# Binding a PglD N-terminal domain-containing protein with a helical minibinder

The target was a PglD N-terminal domain-containing protein from Bacteroidota, and the sequence used may represent one domain of it. Its binding site combined helices and neighbouring loops with a strand and tail at the end of the chain.

Target sequence: MLYGASGHAKVIIDILCCNNYQINGILDDFSEEKYLYEIPIYKPNIYEISNNTEFLITIGDNTIRKNITSQIFNPFFNAIHPKSIISRFSKIGNGTAIMANVVINADVTIGDHCIINSSSIIEHECIIGNYVHISPNACLAGNVSVGEGSHIGIGASIIPNIKIGKWAKIGAGAVIIQDVPDFACVVGNPGKIIKFLNP

Starting binder, 78 residues long: HHPTEEEIIRELSRQDLERDLEMKMKKLEMAMEKLRELLENGDLGDPETQEDIEYVINVIIKTLIEIVEIIIELIALA

Folding the sequences together gives this model.
């Protein structure tokens, strides 16, 4: 069962089809559509769904994805693209999506409900918190940590041993050469804090 | 008065933890209600019902641990 009839859901459906998984339906609070790729869309009625039904939240926004998780106590599954390259020495949580051409190296830990987007590279010993979005083509060097809820923008580069706090936003193409505090919005090359974000 | 970077981060952290606590308390309430329904209306001899009860109990325990962790973090910010 998916939650969120979104553009991100289209990518997840494609991944699940690549793995020959069957998708029973999509829950969405706001969609007027009856179908997405021939998969039925329903208004949310989680209480009528079996406790054994597994969920994946198909919403790109980290705050919204976390809020929806609070309404679901069913188990969560991972969507992992068969063309991703994931070290056998890595650990991946539940409810996480890993897109095509992702590289996850040794001793990486990835939390719950993450989006590890297309062609991103997560080097050895990185620690990724829950509800993190690593955007397409982002590159994290070795021993980088990313706090819960943070968003690493498209094509951003992070040098080794950097700590990125919780709910931080790294702008597209930013080059991060120093630690980023919680809630900071950082843009540019080199990265500069331009504001702090409300969670 | 202009708050320092540290003061801004502390206030945002407090707000984030308070929202997280509210969400976890709601999840706990929903899980407790589901457990009550299973105990009152379920066939307790059915293995599927027993698995559902065990699963919901595990959700309750995990959620309680998370709530305690959030409260400890809030106290540390005080």
């Amino acid at each position: 069962m998916l939650y969120g009839a979104s553009g991100h859901a289209k990518v997840i459906i494609d991944i699940l089809c690549c793995n020959n998984y069957q998708i029973n339906g999509i829950l969405d609070d706001f969609s007027e559509e009856k179908y997405l790729y021939e998969i039925p869309i329903y208004k949310p009625n989680i209480y009528e769904i079996s406790n054994n039904t597994e969920f994946l939240i198909t919403i790109g926004d980290n705050t919204i994805r976390k809020n929806i998780t609070s309404q679901i106590f069913n188990p969560f599954f991972n969507a992992i693209h068969p063309k991703s390259i994931i070290s056998r020495f890595s650990k991946i949580g539940n409810g996480t999506a890993i897109m095509a051409n992702v590289v996850i190296n040794a001793d990486v830990t990835i939390g719950d409900h993450c989006i590890i987007n297309s062609s991103s590279i997560i080097e050895h010993e990185c620690i990724i918190g829950n509800y993190v979005h690593i955007s397409p083509n982002a590159c994290l060097a070795g021993n980088v940590s990313v706090g819960e809820g943070s968003h690493i923008g498209i094509g951003a580069s992070i040098i080794p041993n950097i700590k990125i706090g919780k709910w931080a936003k790294i702008g597209a193409g930013a080059v991060i050469i120093q630690d980023v505090p919680d809630f900071a919005c950082v843009v540019g090359n080199p990265g500069k804090i331009i504001k702090f974000l409300n969670p | 008065h202009h708050p320092t970077e540290e003061e801004i981060i502390r206030e945002l952290s407090r707000q984030d933890l308070e929202r997280d606590l509210e969400m976890k308390m709601k999840k706990l309430e929903m899980a407790m209600e589901k457990l009550r329904e299973l105990l009152e209306n379920g066939d307790l001899g059915d293995p599927e019902t027993q698995e559902d009860i065990e699963y919901v109990i595990n959700v309750i325990i995990k959620t309680l641990i998370e709530i305690v962790e959030i409260i400890i973090e809030l106290i540390a910010l005080a």

All structures here were predicted, and the changes in binding were computed from them rather than measured.

At the start, the binder's first helix made most of the contacts. Its E5, I8 and I9 gathered around target F196, its L12 and D16 lay against target F183, and its D20 formed a salt bridge with target K66. Farther along, binder M23 and K27 met target S70. The second helix brought Y55 and V59 against target F73. Each trial applied one or more replacements to the best design so far.

## Trial 1: D16F

Binder D16, replaced here by phenylalanine, had rested against target F183 and P199, close to the like charge of target E148. The replacement produced far weaker predicted binding. The variant could not be placed reliably on the target, so its contacts were unknown. Evidently, exchanging the negative charge for a purely nonpolar ring was not enough to suit this partly polar site.

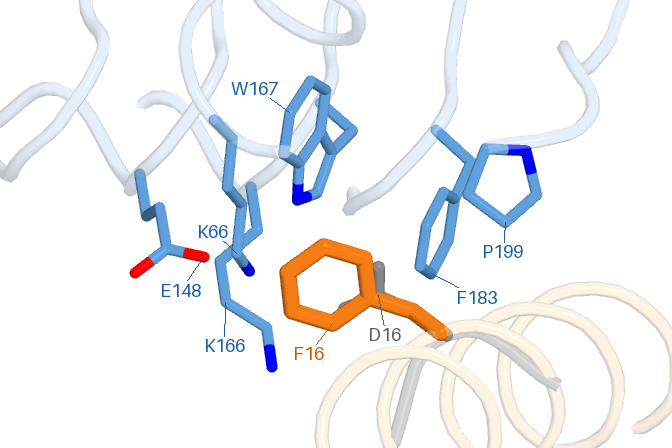
D16F laid onto the earlier design's pose, with the old side chain in gray, the new one in orange, and target residues including K66, E148, W167 and F183 in blue. Each close-up shows one of several predicted models, with close polar atoms joined by dashes; the discussion ignores those that don't recur across predictions.

## Trial 2: I9M

Methionine replaced binder I9, which had touched target P181 and F196. The resulting complex was predicted to be far looser than with the best design so far, and no dependable binding geometry emerged. Since both residues are nonpolar, shape may have mattered: methionine is longer and more flexible than the branched isoleucine.

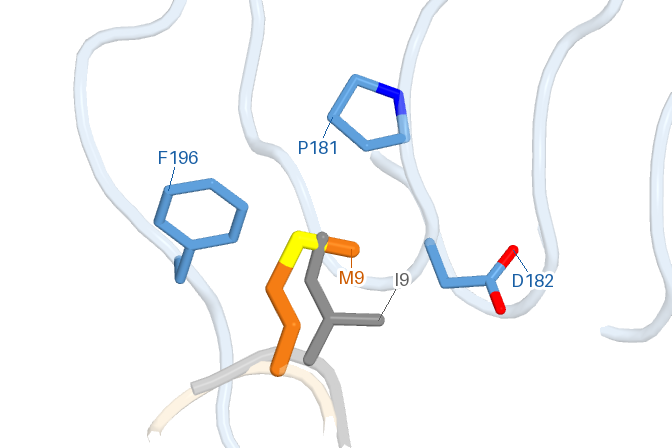
I9M beside target P181, D182 and F196.

## Trial 3: R19M

Binder R19, hydrogen-bonded to the backbone of target P199, became methionine. Computed affinity stood far below that of the best design so far, and the binder's position became uncertain. Methionine keeps much of arginine's length but lacks its charge and hydrogen-bond donors, so the loss of a polar link to the target's tail was a plausible cause.

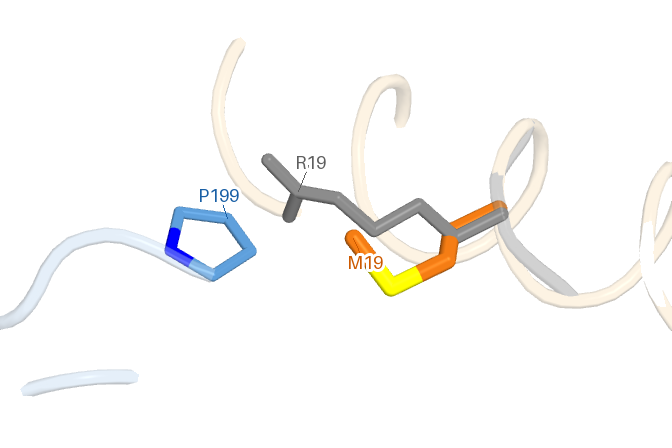
R19M beside target P199.

## Trial 4: E5D, R19Y and K34A

This trial combined E5D, at a contact with target F196, and R19Y, at the bond to target P199, with K34A, where the lysine had grazed target Y47, N51 and F73. Together they produced much weaker modelled binding, without a trustworthy structure of the complex. Losing arginine may again have contributed, although its effect could not be separated from the others.

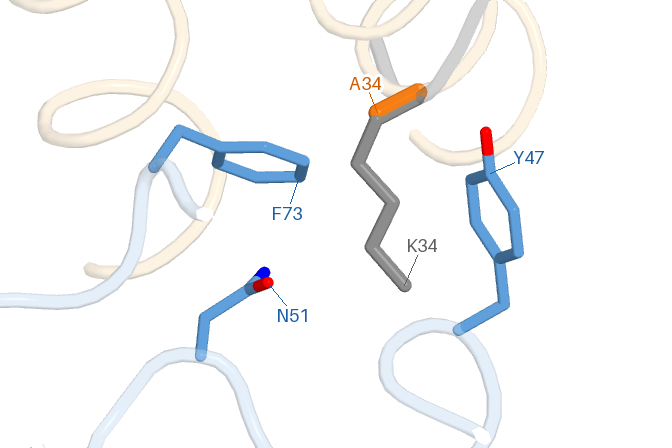
K34A laid onto the earlier design's pose, near target Y47, N51 and F73.

## Trial 5: I9V

Binder I9, lying against target P181 and F196, was shortened to valine. The predicted complex was about as tight as with the best design so far, and the replacement was not carried forward. V9 kept the contact with target F196 and gave up the one with P181. Set beside I9M, this suggested that a compact, branched side chain reaching F196 was sufficient.

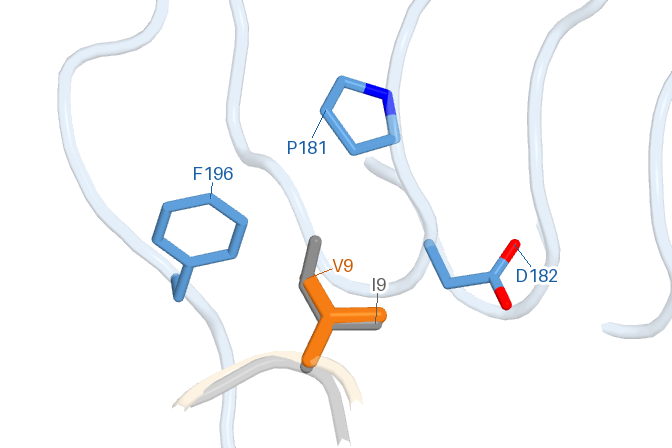
I9V beside target P181, D182 and F196.

## Trial 6: L12E, D16E and E48S

Glutamate replaced both binder L12, which had touched target F183 and N198, and binder D16, near target E148. Serine replaced binder E48, which had only skimmed target N52. Predicted affinity fell far below that of the best design so far, with no settled arrangement of the partners. L12E would put a charge against an aromatic ring, and D16E would preserve the likely repulsion from E148, but no single replacement could be blamed.

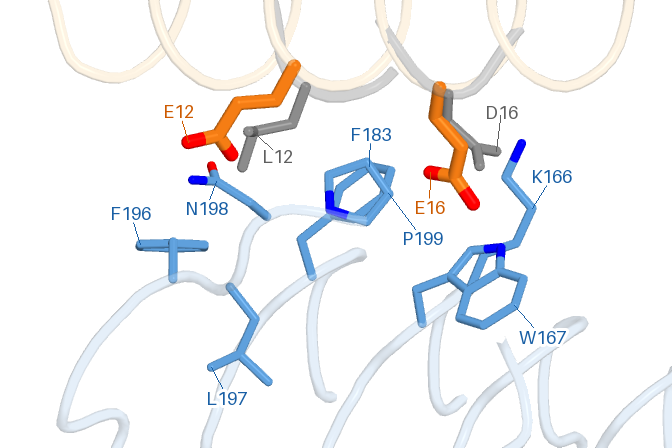
L12E and D16E laid onto the earlier design's pose, near target W167, F183, N198 and P199.

## Trial 7: E48T

Binder E48, in marginal contact with target N52, was changed to threonine alone. This produced far weaker computed binding and left the complex poorly defined. So faint a contact did not explain so large an effect. Threonine's lower preference for helices was one possible factor.

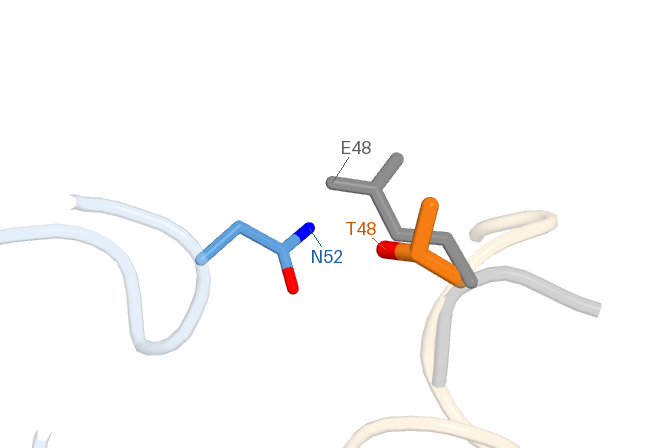
E48T laid onto the earlier design's pose, near target N52.

## Trial 8: K27Y, K34V and E48Q

Tyrosine replaced binder K27, which had lain across target S70 and F73, while K34V and E48Q altered the light contacts around target N51 and N52. The complex was expected to be much looser than with the best design so far. No new contacts could be assigned. A rigid ring may have fitted poorly where the flexible lysine had been, but either accompanying replacement could also have been responsible.

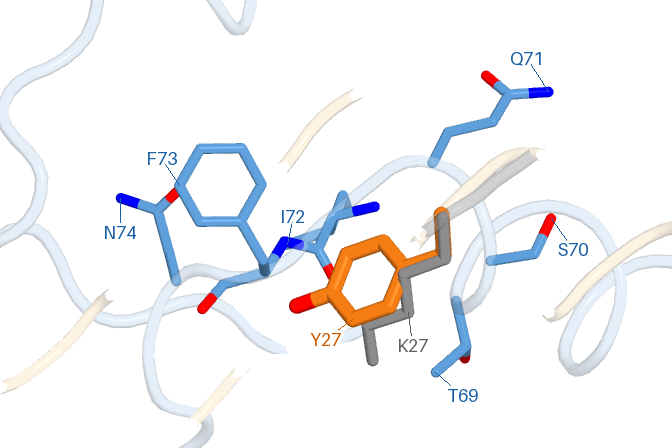
K27Y laid onto the earlier design's pose, near target S70, I72 and F73.

## Trial 9: K34G

Glycine replaced binder K34, removing a side chain that had brushed target Y47, N51 and F73. Modelled affinity stood far below that of the best design so far, and the binder had no reliable placement. Glycine tends to destabilize helices, but the loss of the lysine itself was an equally possible cause.

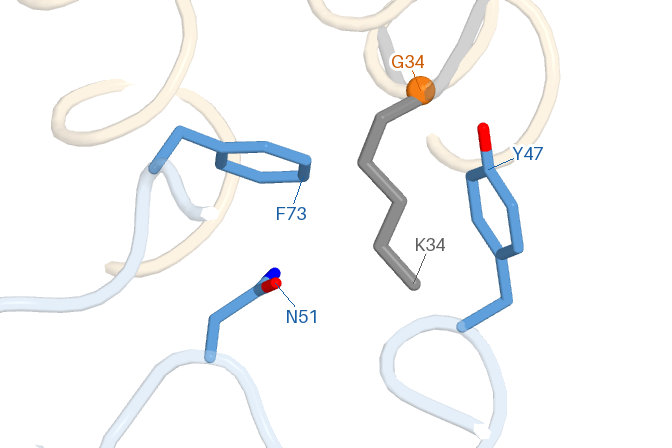
K34G laid onto the earlier design's pose, near target Y47, N51 and F73.

## Trial 10: K34S

The same binder lysine, at the fringe of target Y47, N51 and F73, next became serine. The result was far weaker predicted binding, again with an uncertain geometry. Glycine's flexibility therefore could not account for both results. Lysine's reach or charge may have mattered more than its slight contacts implied.

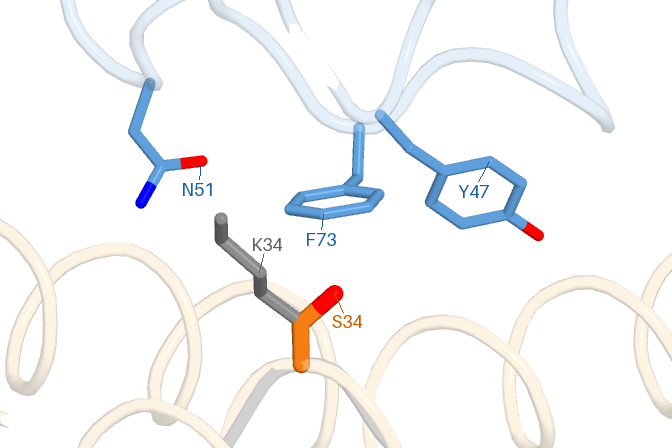
K34S laid onto the earlier design's pose, near target Y47, N51 and F73.

## Trial 11: L12A, K27L and K34R

L12A trimmed the side chain touching target F183 and N198, K27L removed the charge beside target S70 and F73, and K34R kept a positive charge near target N51. The modelled complex was far looser than with the best design so far, and its contacts could not be trusted. Lost nonpolar surface at binder position 12 or lost polarity at 27 could have contributed, leaving open whether arginine alone would be tolerated at 34.

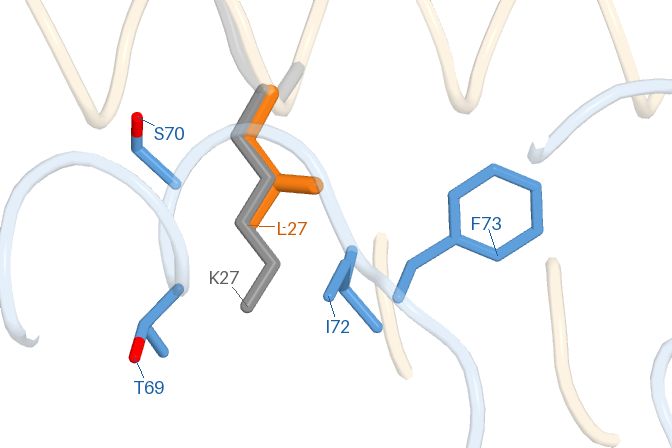
K27L laid onto the earlier design's pose, near target T69, S70, I72 and F73.

## Trial 12: E5L, K27G and M30S

Leucine replaced binder E5 beside target F196, glycine replaced binder K27 beside target S70 and F73, and serine replaced binder M30, which had touched target Y47 and Q71. Expected affinity dropped far below that of the best design so far, and no convincing pose was found. K27G and M30S both removed long side chains from one helical face, which may have cost packing and helix stability, though neither was tested alone.

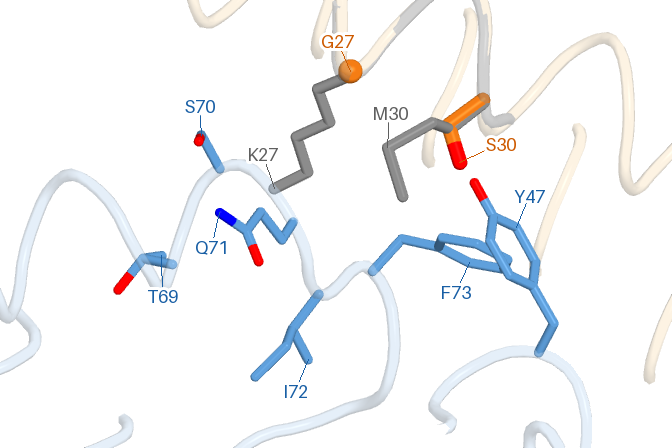
M30S and K27G laid onto the earlier design's pose, near target Y47, S70, Q71 and F73.

## Trial 13: D16Y, K27R and E51K

Tyrosine replaced binder D16 beside target E148, F183 and P199, and arginine replaced binder K27 against target S70 and F73. Lysine replaced binder E51, which had no persistent contact with the target. The combination produced tighter predicted binding, and all three replacements were carried forward.

Y16 formed hydrogen bonds with target K66, E148 and W167 while resting against W167, F183 and P199. R27 kept the lysine's contacts and added hydrogen bonds to the target backbone at S70 and I72. K51 made no lasting contact, but the unchanged binder K34 gained a hydrogen bond to target N51.

The contrast with D16F suggested a role for the tyrosine hydroxyl, which can both donate and accept hydrogen bonds among polar neighbours. Arginine's branched donor group is likewise well suited to backbone carbonyls. Because the replacements arrived together, the gain could not be assigned to any one of them.

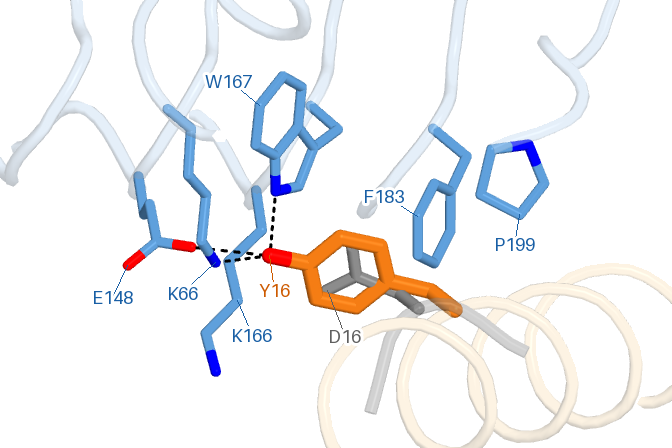
D16Y among target K66, E148, W167, F183 and P199.

## Trial 14: L12F, R27Q and M30L

L12F enlarged the residue against target F183, N198 and P199, R27Q shortened the one bonded to target S70 and I72, and M30L introduced branching at what was now a contact with target F73. The computed complex was far looser than with the best design so far, with no clear binding mode. Glutamine may have been unable to reproduce arginine's backbone bonds, and the altered shapes at binder positions 12 and 30 may also have fitted poorly.

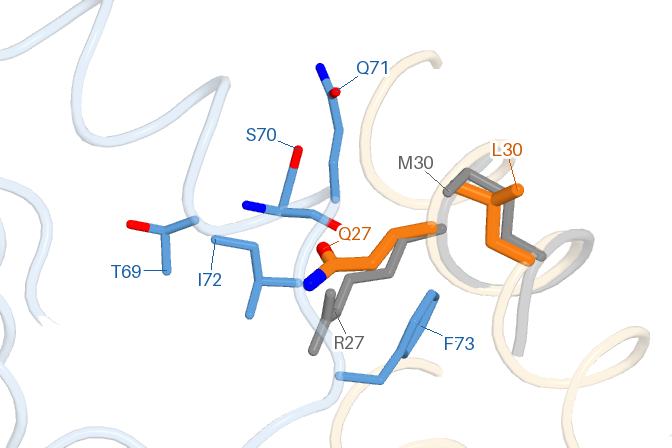
R27Q and M30L laid onto the earlier design's pose, near target S70, Q71, I72 and F73.

## Trial 15: R19K, E48R and K62R

Lysine replaced binder R19 at its bond to target P199. Arginine replaced binder E48 and K62, which had made only glancing contact with target N52 and D112, respectively. Predicted affinity stood far below that of the best design so far, and the interface could not be defined. The result matched earlier losses whenever R19 or E48 was changed, but did not distinguish among the three replacements.

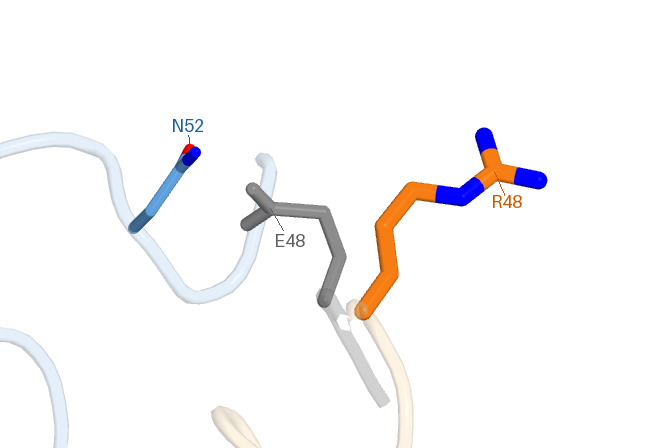
E48R laid onto the earlier design's pose, near target N52.

## Trial 16: V56M

Binder V56, on the second helix and without a consistent target contact, became methionine. This produced tighter modelled binding, and the replacement was kept. M56 reached target F73, while binder Y55 lost its hydrogen bond to the backbone of target N74 and its contacts with N74 and P75. The longer, pliable side chain probably gained enough from meeting the aromatic ring to outweigh those losses.

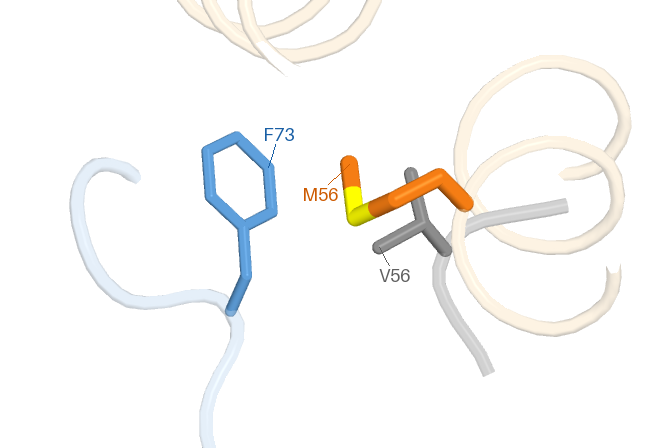
V56M beside target F73.

## Trial 17: I9V, Q15E and Y55M

Valine replaced binder I9 against target P181 and F196, and glutamate replaced binder Q15, which had hydrogen-bonded to target N198. Methionine replaced binder Y55, which had touched target F73 and bonded to its backbone. The complex was predicted to be tighter than with the best design so far, and all three replacements were retained.

V9 still touched target F196, and E15 preserved the bond to target N198. M55 lay against target N51 instead of F73. Elsewhere, binder K34 gained packing against target F73, and binder Y16 renewed its contact with target P199. Since I9V alone had been neutral in an earlier design, the benefit may have come from the other replacements or from the combination.

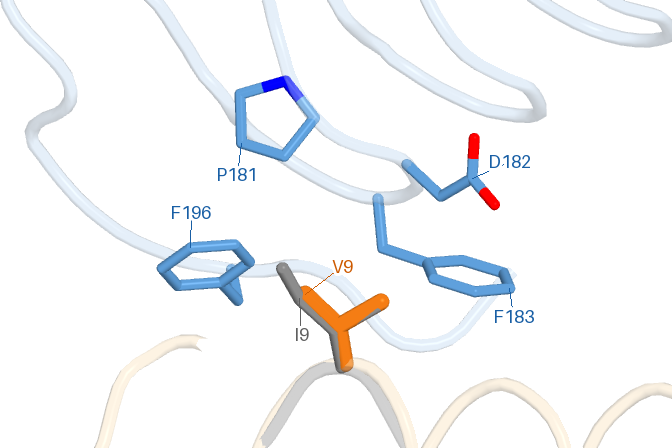
I9V beside target P181, D182, F183 and F196.

## The resulting design

The best design overall came from trial 17 and carried I9V, Q15E, D16Y, K27R, E51K, Y55M and V56M. Its predicted binding was far stronger than that of the starting binder, and its interface was modelled with confidence.

Final sequence: HHPTEEEIVRELSREYLERDLEMKMKRLEMAMEKLRELLENGDLGDPETQKDIEMMINVIIKTLIEIVEIIIELIALA

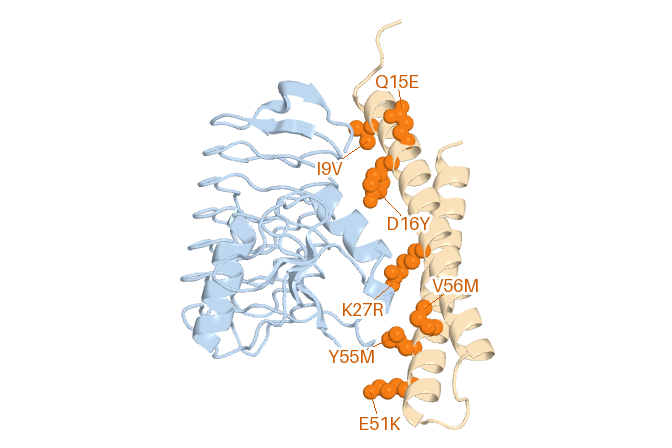
The whole final complex, with the target in pale blue, the binder in pale orange, and side chains that differ from the start as orange spheres.

## What the target asked of a binder

The predictions favored nonpolar contact in two regions of the target. Around target F183 and F196, binder I8, V9 and L12 supplied it, with E5 alongside. Position 9 accepted isoleucine or valine, but not methionine. Around target F73, binder M30, A31, M56 and V59 joined the long side chains of R27 and K34. Extending position 56 to reach that ring was the only gain traced to a single replacement.

The favored design also met the target's polar groups with suitable partners. Binder Y16 combined an aromatic ring with a hydroxyl for target K66, E148 and W167, and binder D20 paired with target K66. Binder R27 bonded to the target backbone at S70 and I72, binder E15 and R19 held the target's tail at N198 and P199, and binder K34 and D52 bonded to target N51.

The predictions disfavored phenylalanine at binder position 16, methionine at 19, glycine or serine at 34, and threonine at 48. Every variant that replaced L12, R19, K34 or E48 fared far worse, as did those replacing E5 or M30, although E5, L12 and M30 were changed only in combinations. The results thus favored keeping these residues, including those whose contacts had looked too slight to matter.